Mutating an antibody Fv against a single-stranded DNA-binding protein

The target is a single-stranded DNA-binding protein from Pasteurellaceae.

Target sequence: MKDLSNYLLKVEILPDSKVVERSGVSEKTGKEWHIKTQQAYIHLGKPYPSEFKIKVPDGSEPYPEGFYYLHPLSFKVSSYLDNIQLNDIVLIPVDEY

Starting Fv, with VH and VL each numbered sequentially: VH: QVQLVQSGAEVKKPGASVKVSCKASGYIFKPSAIHWVRQAPGQGLEWIGKINTKSGRTHFNQKFEDRATLTVDRSTSTVYMELSSLRSEDTAVYYCAKQVLFAILYWGQGTTVTVSS VL: DIQMTQSPSSLSASVGDRVTITCRTSGNVYGLLAWYQQKPGKAPKLLIYNADDLEDAVPSRFSGSGSGTDYTLTISSLQPEDFATYYCQHLFTRVSTFGGGTKVEIK

Modelled complex:
């Protein structure tokens, strides 16, 4: 295994990062929906990190505050068009600040 | 290649402390966690804790949190684990181990600590 | 903290057998799970990381699989040198844990 950390995107969970839970009823289908998201920040080479949201699956805990790398398992190749797509976001915890 | 060389075997009495050193040598690209893991005779691996070699931040198994101390000397690339208030149950081989991204990849040779009256 | 339940605790098998070892986690570790081999008197050795990624120089008869809370190490054709104890470890949280180990004995 080679140390690829220089090539991994950095993600931060801040101490005050919000976890937002929303639900409703679809007007089109009449079915209930429920979604839980966690606020996070990704470093994309810009002066400031970009805010994004991580889906928190039902029964899963949100990530604690701290520093992470974006795990390569967060990506997949679409079986239909061979496009790179996001899978579920997976983070690797680190202690660097 | 990264190598982890640990200090030699220790024999201690109950109530004493032990301090085990772990010197990293070889080429190191990035700061990473050094884990400490012990194994009592005939038993499985037990995770003690880890230290980040750059920040000095530590995380511990709750079982050891009140007795274990991890420190780093960056000038010598050496990590130390100190376990206090030793009991006979602390008799074990103690390993330091370096995490590389996704897993522990490099292990020290182990240090036998024997606690007997 | 995430608990690791490894089974079986021991097994005996013949050379050439397919061996399966399981690791169940108390919470989702999202594939951030490693497998280690330890021979008597030696430090553990990494076999598998990220649940199914084979470490360099590890024989291809070793494979990993699983997701969520259920993970498996498979030895497709057991060899005499595979007599050892096997451990799973999660690295999903900053506090890590090992499974209890599986001792594999060759008949």
């Amino acid at each position: 295994m080679k140390d690829l950390s220089n090539y991994l995107l950095k993600v931060e969970i801040l101490p005050d990062s919000k976890v937002v839970e929303r639900s409703g009823v679809s007007e089109k289908t009449g079915k209930e929906w429920h979604i839980k998201t966690q606020q996070a920040y990704i470093h994309l080479g810009k002066p400031y990190p970009s805010e994004f949201k991580i889906k928190v699956p039902d029964g899963s805990e949100p990530y604690p505050e701290g520093f992470y790398y974006l795990h390569p398992l967060s990506f997949k190749v679409s079986s239909y068009l061979d496009n790179i797509q996001l899978n579920d976001i997976v983070l690797i915890p680190v202690d660097e600040y | 290649q990264v190598q982890l060389v640990q200090s030699g075997a220790e024999v201690k009495k109950p109530g004493a402390s032990v301090k085990v050193s772990c010197k990293a040598s070889g080429y190191i690209f990035k700061p990473s966690a050094i884990h400490w893991v012990r194994q009592a005779p005939g038993q499985g691996l037990e995770w003690i804790g880890k230290i980040n070699t750059k920040s000095g931040r530590t995380h511990f198994n709750q079982k050891f949190e009140d007795r274990a101390t991890l420190t780093v000397d960056r000038s010598t690339s050496t990590v130390y684990m100190e376990l206090s208030s030793l009991r006979s149950e602390d008799t074990a081989v103690y390993y330091c181990a370096k995490q590389v991204l996704f897993a522990i990849l490099y292990w020290g040779q182990g240090t036998t600590v024997t606690v007997s009256s | 903290d995430i608990q690791m339940t490894q089974s079986p605790s021991s097994l005996s098998a013949s050379v050439g057998d397919r061996v399966t070892i399981t690791c169940r986690t108390s919470g989702n570790v999202y594939g951030l799970l490693a497998w280690y081999q330890q021979k008597p008197g030696k430090a553990p050795k990494l076999l598998i990381y990220n649940a199914d990624d084979l470490e360099d120089a590890v024989p291809s008869r070793f494979s990993g699989s699983g997701s969520g809370t259920d993970y498996t190490l498979t030895i497709s054709s057991l060899q005499p040198e595979d007599f050892a104890t096997y451990y799973c470890q999660h690295l999903f949280t900053r506090v890590s844990t090992f499974g209890g180990g599986t001792k594999v004995e060759i008949k």

All structures and binding effects described here are predicted by computation, and none has been measured.

The first mutant is VH Phe102Arg, and its predicted affinity is far lower than that of the starting design. In CDR-H3, the phenylalanine rests against target Met1, His71, Pro72 and Ile92. The mutant cannot be placed reliably on the target, but a charged side chain is probably a poor match for this largely nonpolar patch.

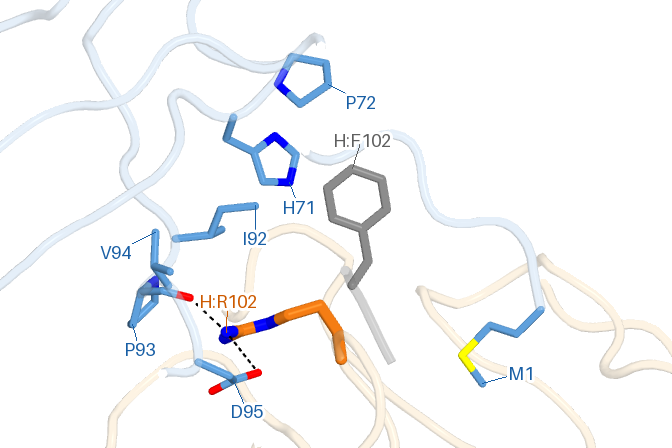
VH Phe102Arg, with the old side chain in gray, the new one in orange, and target residues including Met1, His71, Pro72 and Ile92 in blue. These views use one predicted model apiece and draw its polar contacts as dashes; a bond that most other predictions lack is treated as absent in the text.

VL Arg94Lys, in CDR-L3, is predicted to be very harmful. The arginine hydrogen-bonds to target Tyr68 and the backbone of Phe67 and Val94, lies against Tyr68 and Pro93, and forms a salt bridge with Asp95. Lysine keeps the charge yet gives no dependable pose, suggesting that charge alone is not what this site needs.

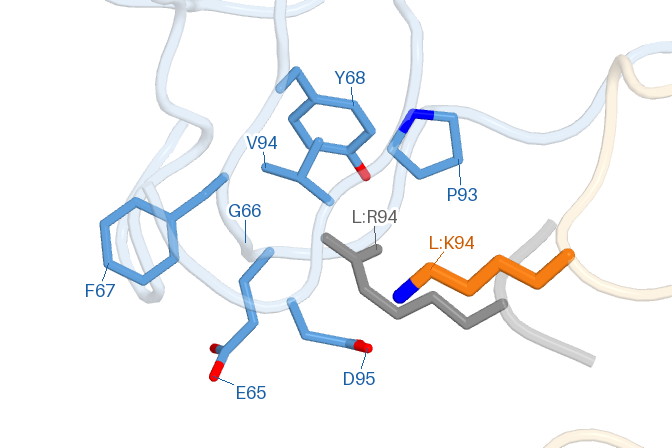
VL Arg94Lys beside target Phe67, Tyr68, Pro93, Val94 and Asp95.

VH Val100Thr and Leu101Gln with VL Glu55Trp come out far behind in the prediction. The two original CDR-H3 residues cover target Met1 and Asp3 to Ser5, while VL Glu55 in CDR-L2 hydrogen-bonds to the Met1 backbone. The new binding mode is uncertain, and any of the three mutations could disturb the hold on the target's N-terminus.

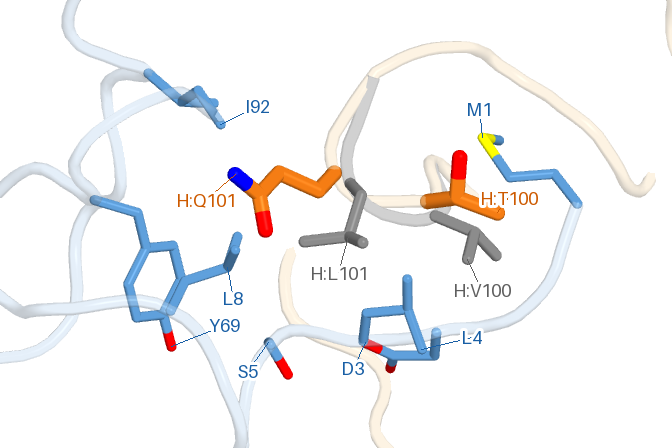
VH Leu101Gln and Val100Thr, overlaid on the earlier pose near target Met1, Asp3, Leu4 and Ser5.

A mutant combining VH Leu101Tyr with VL Tyr49Arg and Asp56Asn scores far below the starting design. Besides replacing the leucine beside target Asp3 to Ser5, it alters both a framework ring that touches target Met1 and a CDR-L2 aspartate that bonds to its backbone. No clear pose emerges. Making VL more positive near the target's amino terminus may be unfavorable, though that effect is not isolated.

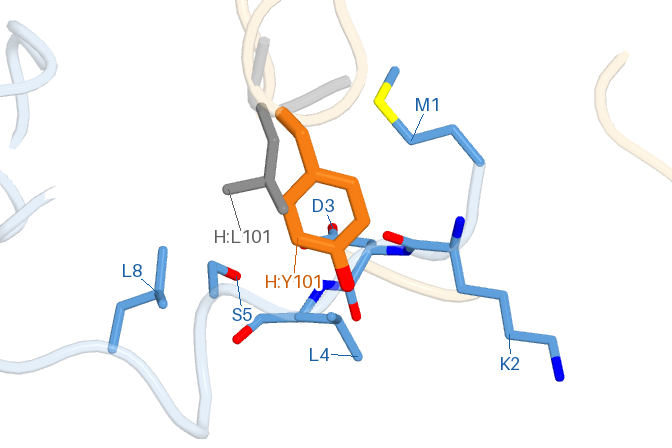
VH Leu101Tyr on the earlier pose, with target Met1 to Ser5 and Leu8.

Together, VH Arg57Leu, VH Leu101Glu and VL Tyr30Gly are predicted to be strongly deleterious. VH Arg57 in CDR-H2 originally contacts target Asp95, and VL Tyr30 in CDR-L1 meets target Ser60 and Val90. With the mutant's placement unresolved, plausible causes include the lost tyrosine ring and repulsion between the new glutamate and target Asp3.

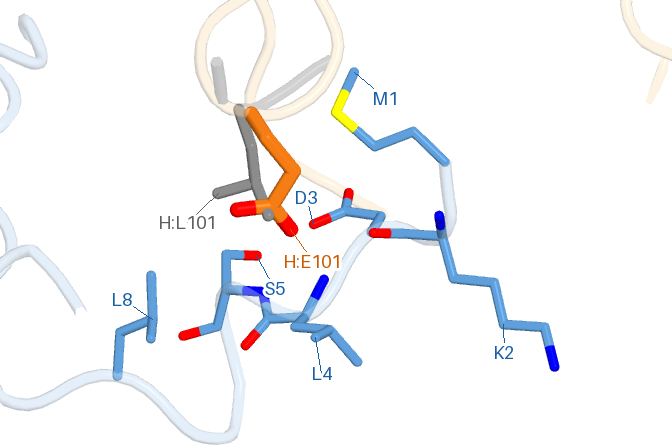
VH Leu101Glu superimposed on the earlier pose beside target Met1 to Ser5 and Leu8.

VH Phe102Leu scores far below the starting design. Leucine keeps the position hydrophobic, but the model finds no trustworthy pose for it. The patch formed by target Met1, His71, Pro72 and Ile92 seems to need the size or flat face of an aromatic ring.

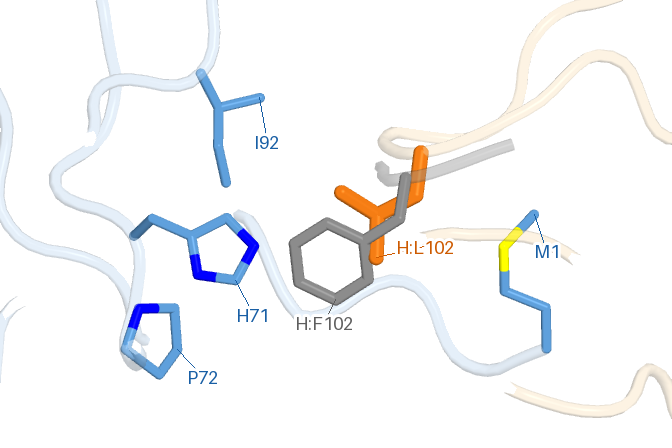
VH Phe102Leu next to target Met1, His71, Pro72 and Ile92.

With VH Lys30Val, VH Val100Glu and VL Arg94Asp, predicted affinity is much lower. Originally VH Lys30 touches target Asn6, VH Val100 touches target Met1 and Asp3, and VL Arg94 pairs with target Asp95. The new contacts cannot be assigned, but each mutation makes the binder more negative, which may suit the two target aspartates poorly.

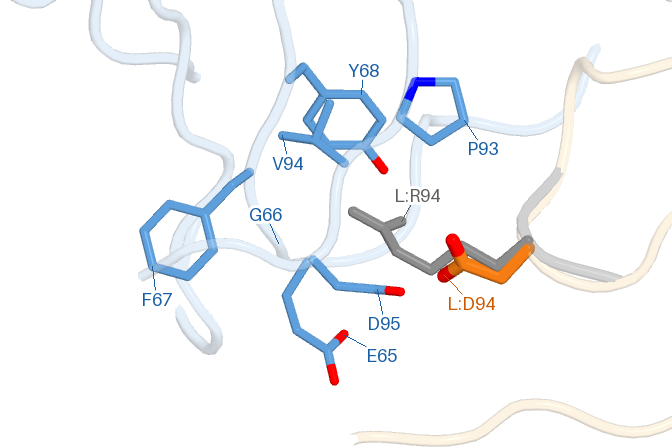
VL Arg94Asp on the earlier pose, near target Phe67, Tyr68, Pro93 and Asp95.

VH Lys54Leu with VL Leu32Tyr and Phe92Leu is predicted to be very harmful. VH Lys54 only grazes target Glu96, whereas VL Leu32 sits against target His71 and Val90, and VL Phe92 against target Tyr63. Tyrosine might crowd the first of those VL sites and leucine underfill the second, but the mutant's pose is too uncertain to tell.

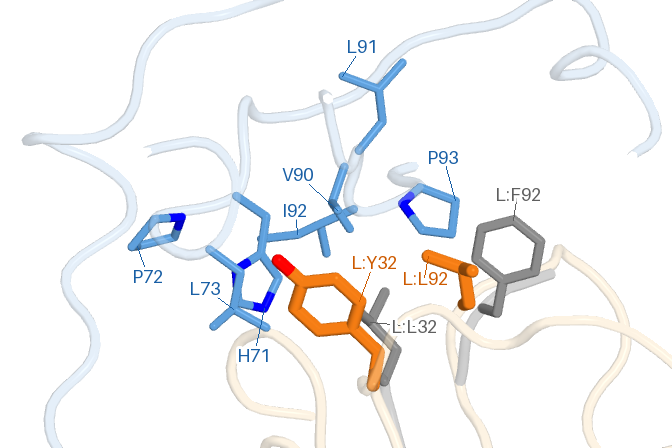
VL Leu32Tyr and Phe92Leu overlaid on the earlier pose, with target His71, Leu73, Val90 and Ile92.

The combination of VH His59Thr, VH Phe102Tyr and VL Leu91Phe is predicted to be roughly neutral, so the starting design is kept. The pose shifts. VH Tyr102 lies against target Ile92 and Pro93 and hydrogen-bonds to the Pro93 backbone, while VL Phe91 only brushes Pro93, as the leucine did. The hydrogen bond from VH position 59 to target Asp95 disappears, as does packing on Asp95 by VH Asn52 and Arg57. New contacts, including VH Leu101 with target Met1 and VL Leu32 with target Ile92, may offset those losses.

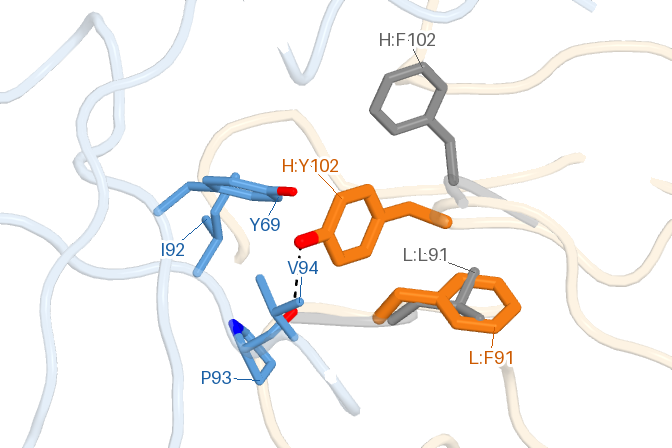
VH Phe102Tyr and VL Leu91Phe near target Tyr69, Ile92, Pro93 and Val94, with the old binder overlaid on the new pose.

VL Arg94Asp on its own comes out far behind in the prediction. No reliable pose is found. Aspartate is probably too short to cover target Tyr68 and Pro93 as arginine does, and it brings a negative charge toward target Asp95, the former salt-bridge partner.

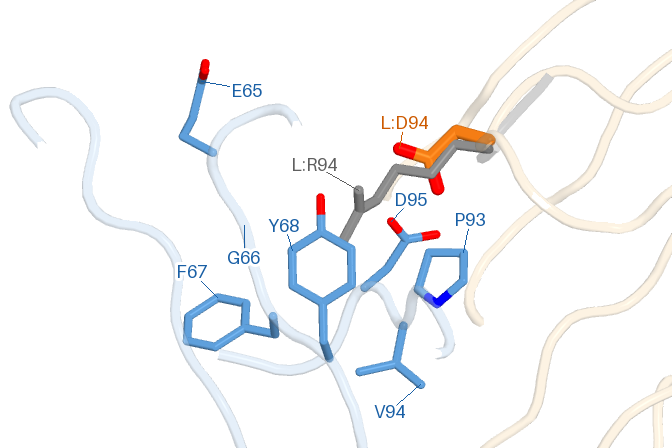
VL Arg94Asp superimposed on the earlier pose beside target Tyr68, Pro93, Val94 and Asp95.

For VL Arg94Phe, predicted affinity is higher, and this mutant becomes the best design so far. The arginine's hydrogen bonds and salt bridge are gone, and the ring settles against target Pro64, Tyr68 and Pro93. Elsewhere, VL Tyr30 gains contact with target Asp88 and VL Asn50 with target Leu73, while losses include the bond from VH His59 to target Asp95. Arginine and phenylalanine both have a broad, flat group that lysine and aspartate lack, so shape may matter more here than charge.

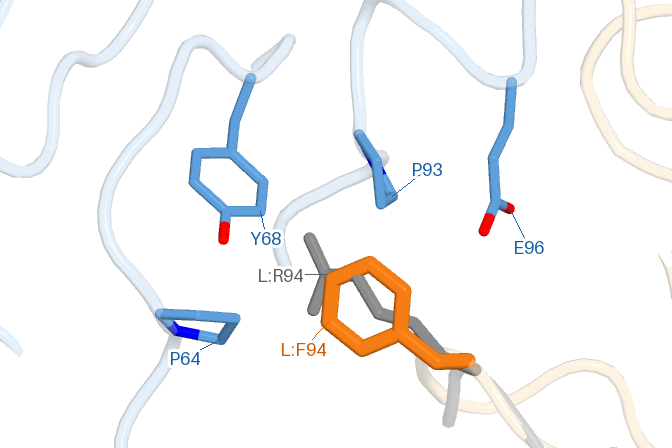
VL Arg94Phe with target Pro64, Tyr68, Pro93 and Glu96, the old binder overlaid on the new pose.

Adding VL Leu91Ala, Thr93Gln and Val95Thr to that design is predicted to be beneficial, and all three CDR-L3 mutations are carried forward. VL Thr93 hardly reaches target Tyr63, but the longer glutamine hydrogen-bonds to target Ser60 and the Glu61 backbone. VL positions 91 and 95 make no lasting target contact before or after. Across the interface, VH Ser32 gains a backbone hydrogen bond and VH Lys54 a salt bridge with target Asp95, and VH Asn52 bonds to target Glu96, while CDR-H3 loses some packing on target Leu4 and Ile92. The glutamine is a plausible contributor, but its share cannot be separated.

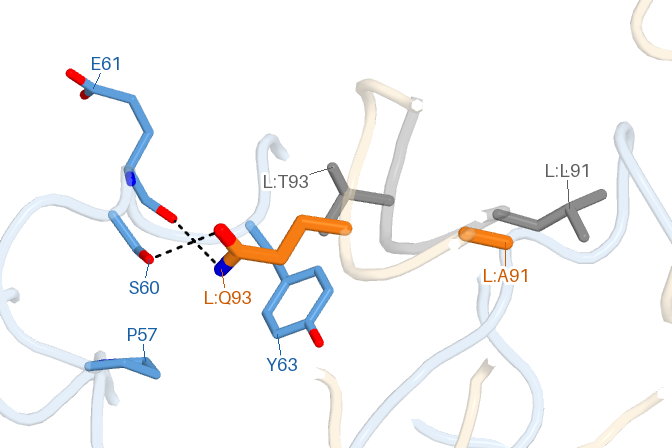
VL Thr93Gln and Leu91Ala with target Pro57, Ser60, Glu61 and Tyr63.

VH Lys50Ser, in CDR-H2, scores below the best design so far. The lysine now forms a salt bridge with target Glu96, and the short, uncharged serine makes no stable contact. VH Ala33 and Asn52 also lose their hold on Glu96, with Asn52 turning to target Asp95. The lysine therefore appears to anchor that glutamate among its VH neighbors.

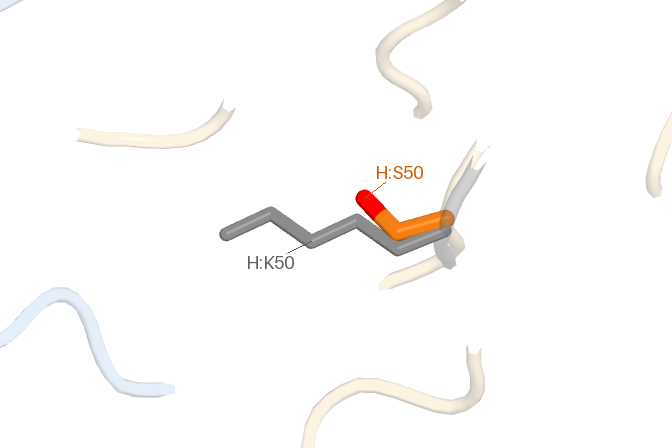
VH Lys50Ser, with the old binder overlaid on the new pose and no target residue near enough to be drawn.

VH Lys50Asn, Leu101Trp and Ala103Val together give a far lower predicted affinity. In a shifted pose, the tryptophan covers target Met1, Leu4, Ser5, Leu8 and Pro72, whereas the leucine touches Met1 to Asp3 and Tyr97. The valine rests on target Met1, which alanine only skims. VH Asn50 cannot replace the salt bridge to target Glu96, and VH Ala33 and Asn52 again lose contacts there. The new packing, and a salt bridge from VH Lys54 to Glu96, apparently do not compensate.

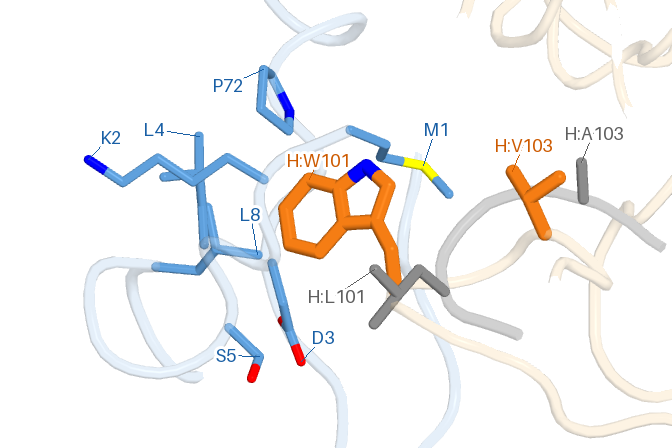
VH Leu101Trp and Ala103Val beside target Met1 to Ser5, Leu8 and Pro72.

VH Phe29Ser, Ile34Phe and Ser55Asn with VL Phe92Trp come out ahead in the prediction, and all four are kept. The tryptophan retains the phenylalanine's packing on target Pro57 and Val90 and adds a hydrogen bond to target Ser60, which its indole NH makes possible. Meanwhile VL Gln93 loses its own bond to Ser60, and VL Tyr30 leaves Val90. None of the three VH positions touches the target consistently, though they might influence loop shape. These exchanges do not clearly explain the gain.

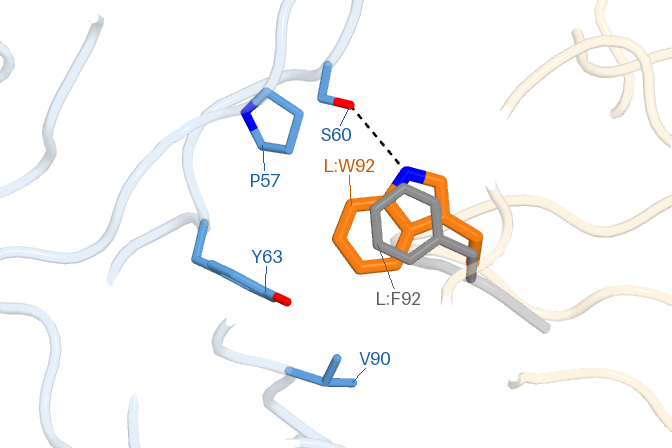
VL Phe92Trp among target Pro57, Ser60, Tyr63 and Val90.

VL Tyr30His is predicted to be harmless but no real help, and it is not carried forward. The tyrosine lies against target Pro57 and Asp88. Histidine leaves Pro57 but stays on Asp88 and hydrogen-bonds to it, which seems an even trade.

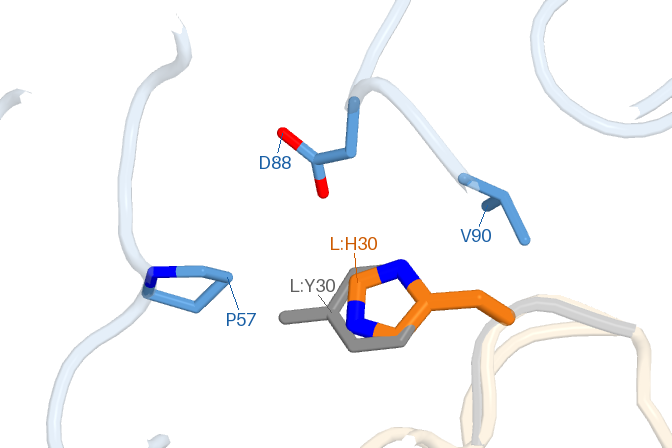
VL Tyr30His near target Pro57, Asp88 and Val90.

The best design overall carries VH Phe29Ser, Ile34Phe and Ser55Asn with VL Leu91Ala, Phe92Trp, Thr93Gln, Arg94Phe and Val95Thr. Its predicted affinity is far higher than that of the starting design, and its interface is modelled with confidence.

Final Fv: VH: QVQLVQSGAEVKKPGASVKVSCKASGYISKPSAFHWVRQAPGQGLEWIGKINTKNGRTHFNQKFEDRATLTVDRSTSTVYMELSSLRSEDTAVYYCAKQVLFAILYWGQGTTVTVSS VL: DIQMTQSPSSLSASVGDRVTITCRTSGNVYGLLAWYQQKPGKAPKLLIYNADDLEDAVPSRFSGSGSGTDYTLTISSLQPEDFATYYCQHAWQFTSTFGGGTKVEIK

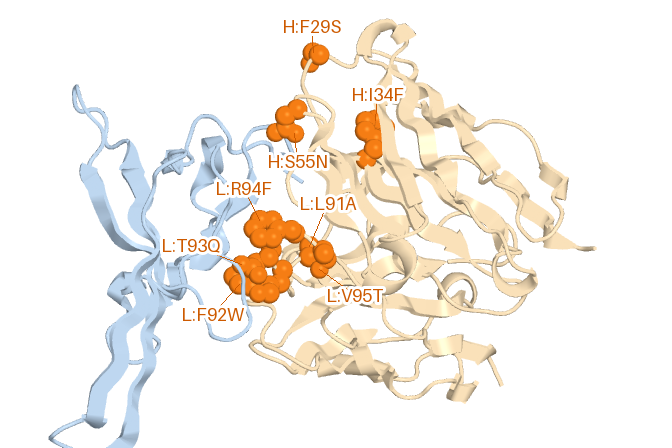
The final complex, with the target in pale blue, the binder in pale orange, and side chains that differ from the start as orange spheres.

Against this target, the predictions favor aromatic rings on its proline-containing patches. VH Phe102 covers target Met1, Leu4, His71, Pro72 and Tyr97, and tyrosine is tolerated there in one combination. VL Phe94 finishes against target Tyr63 and Pro64, and VL Trp92 against target Pro57 and Val90. Beside them, VL Gln93 bonds to the backbone of target Glu61, although it and Trp92 are supported only as parts of combined mutants. VL position 30 accepts tyrosine or histidine next to target Asp88.

The predictions also favor complementary charge at the target's two ends. VH Lys50 and Lys54 pair with target Glu96 and Asp95, while VL Glu55 and Asp56 hold the backbone of target Met1, with VL Tyr49 and VH Leu101 packed against that residue. They disfavor arginine or leucine at VH 102, lysine or aspartate at VL 94, and removing VH Lys50. Replacing VH Leu101 also looks risky, since every such mutant scores far lower, though always with other mutations present.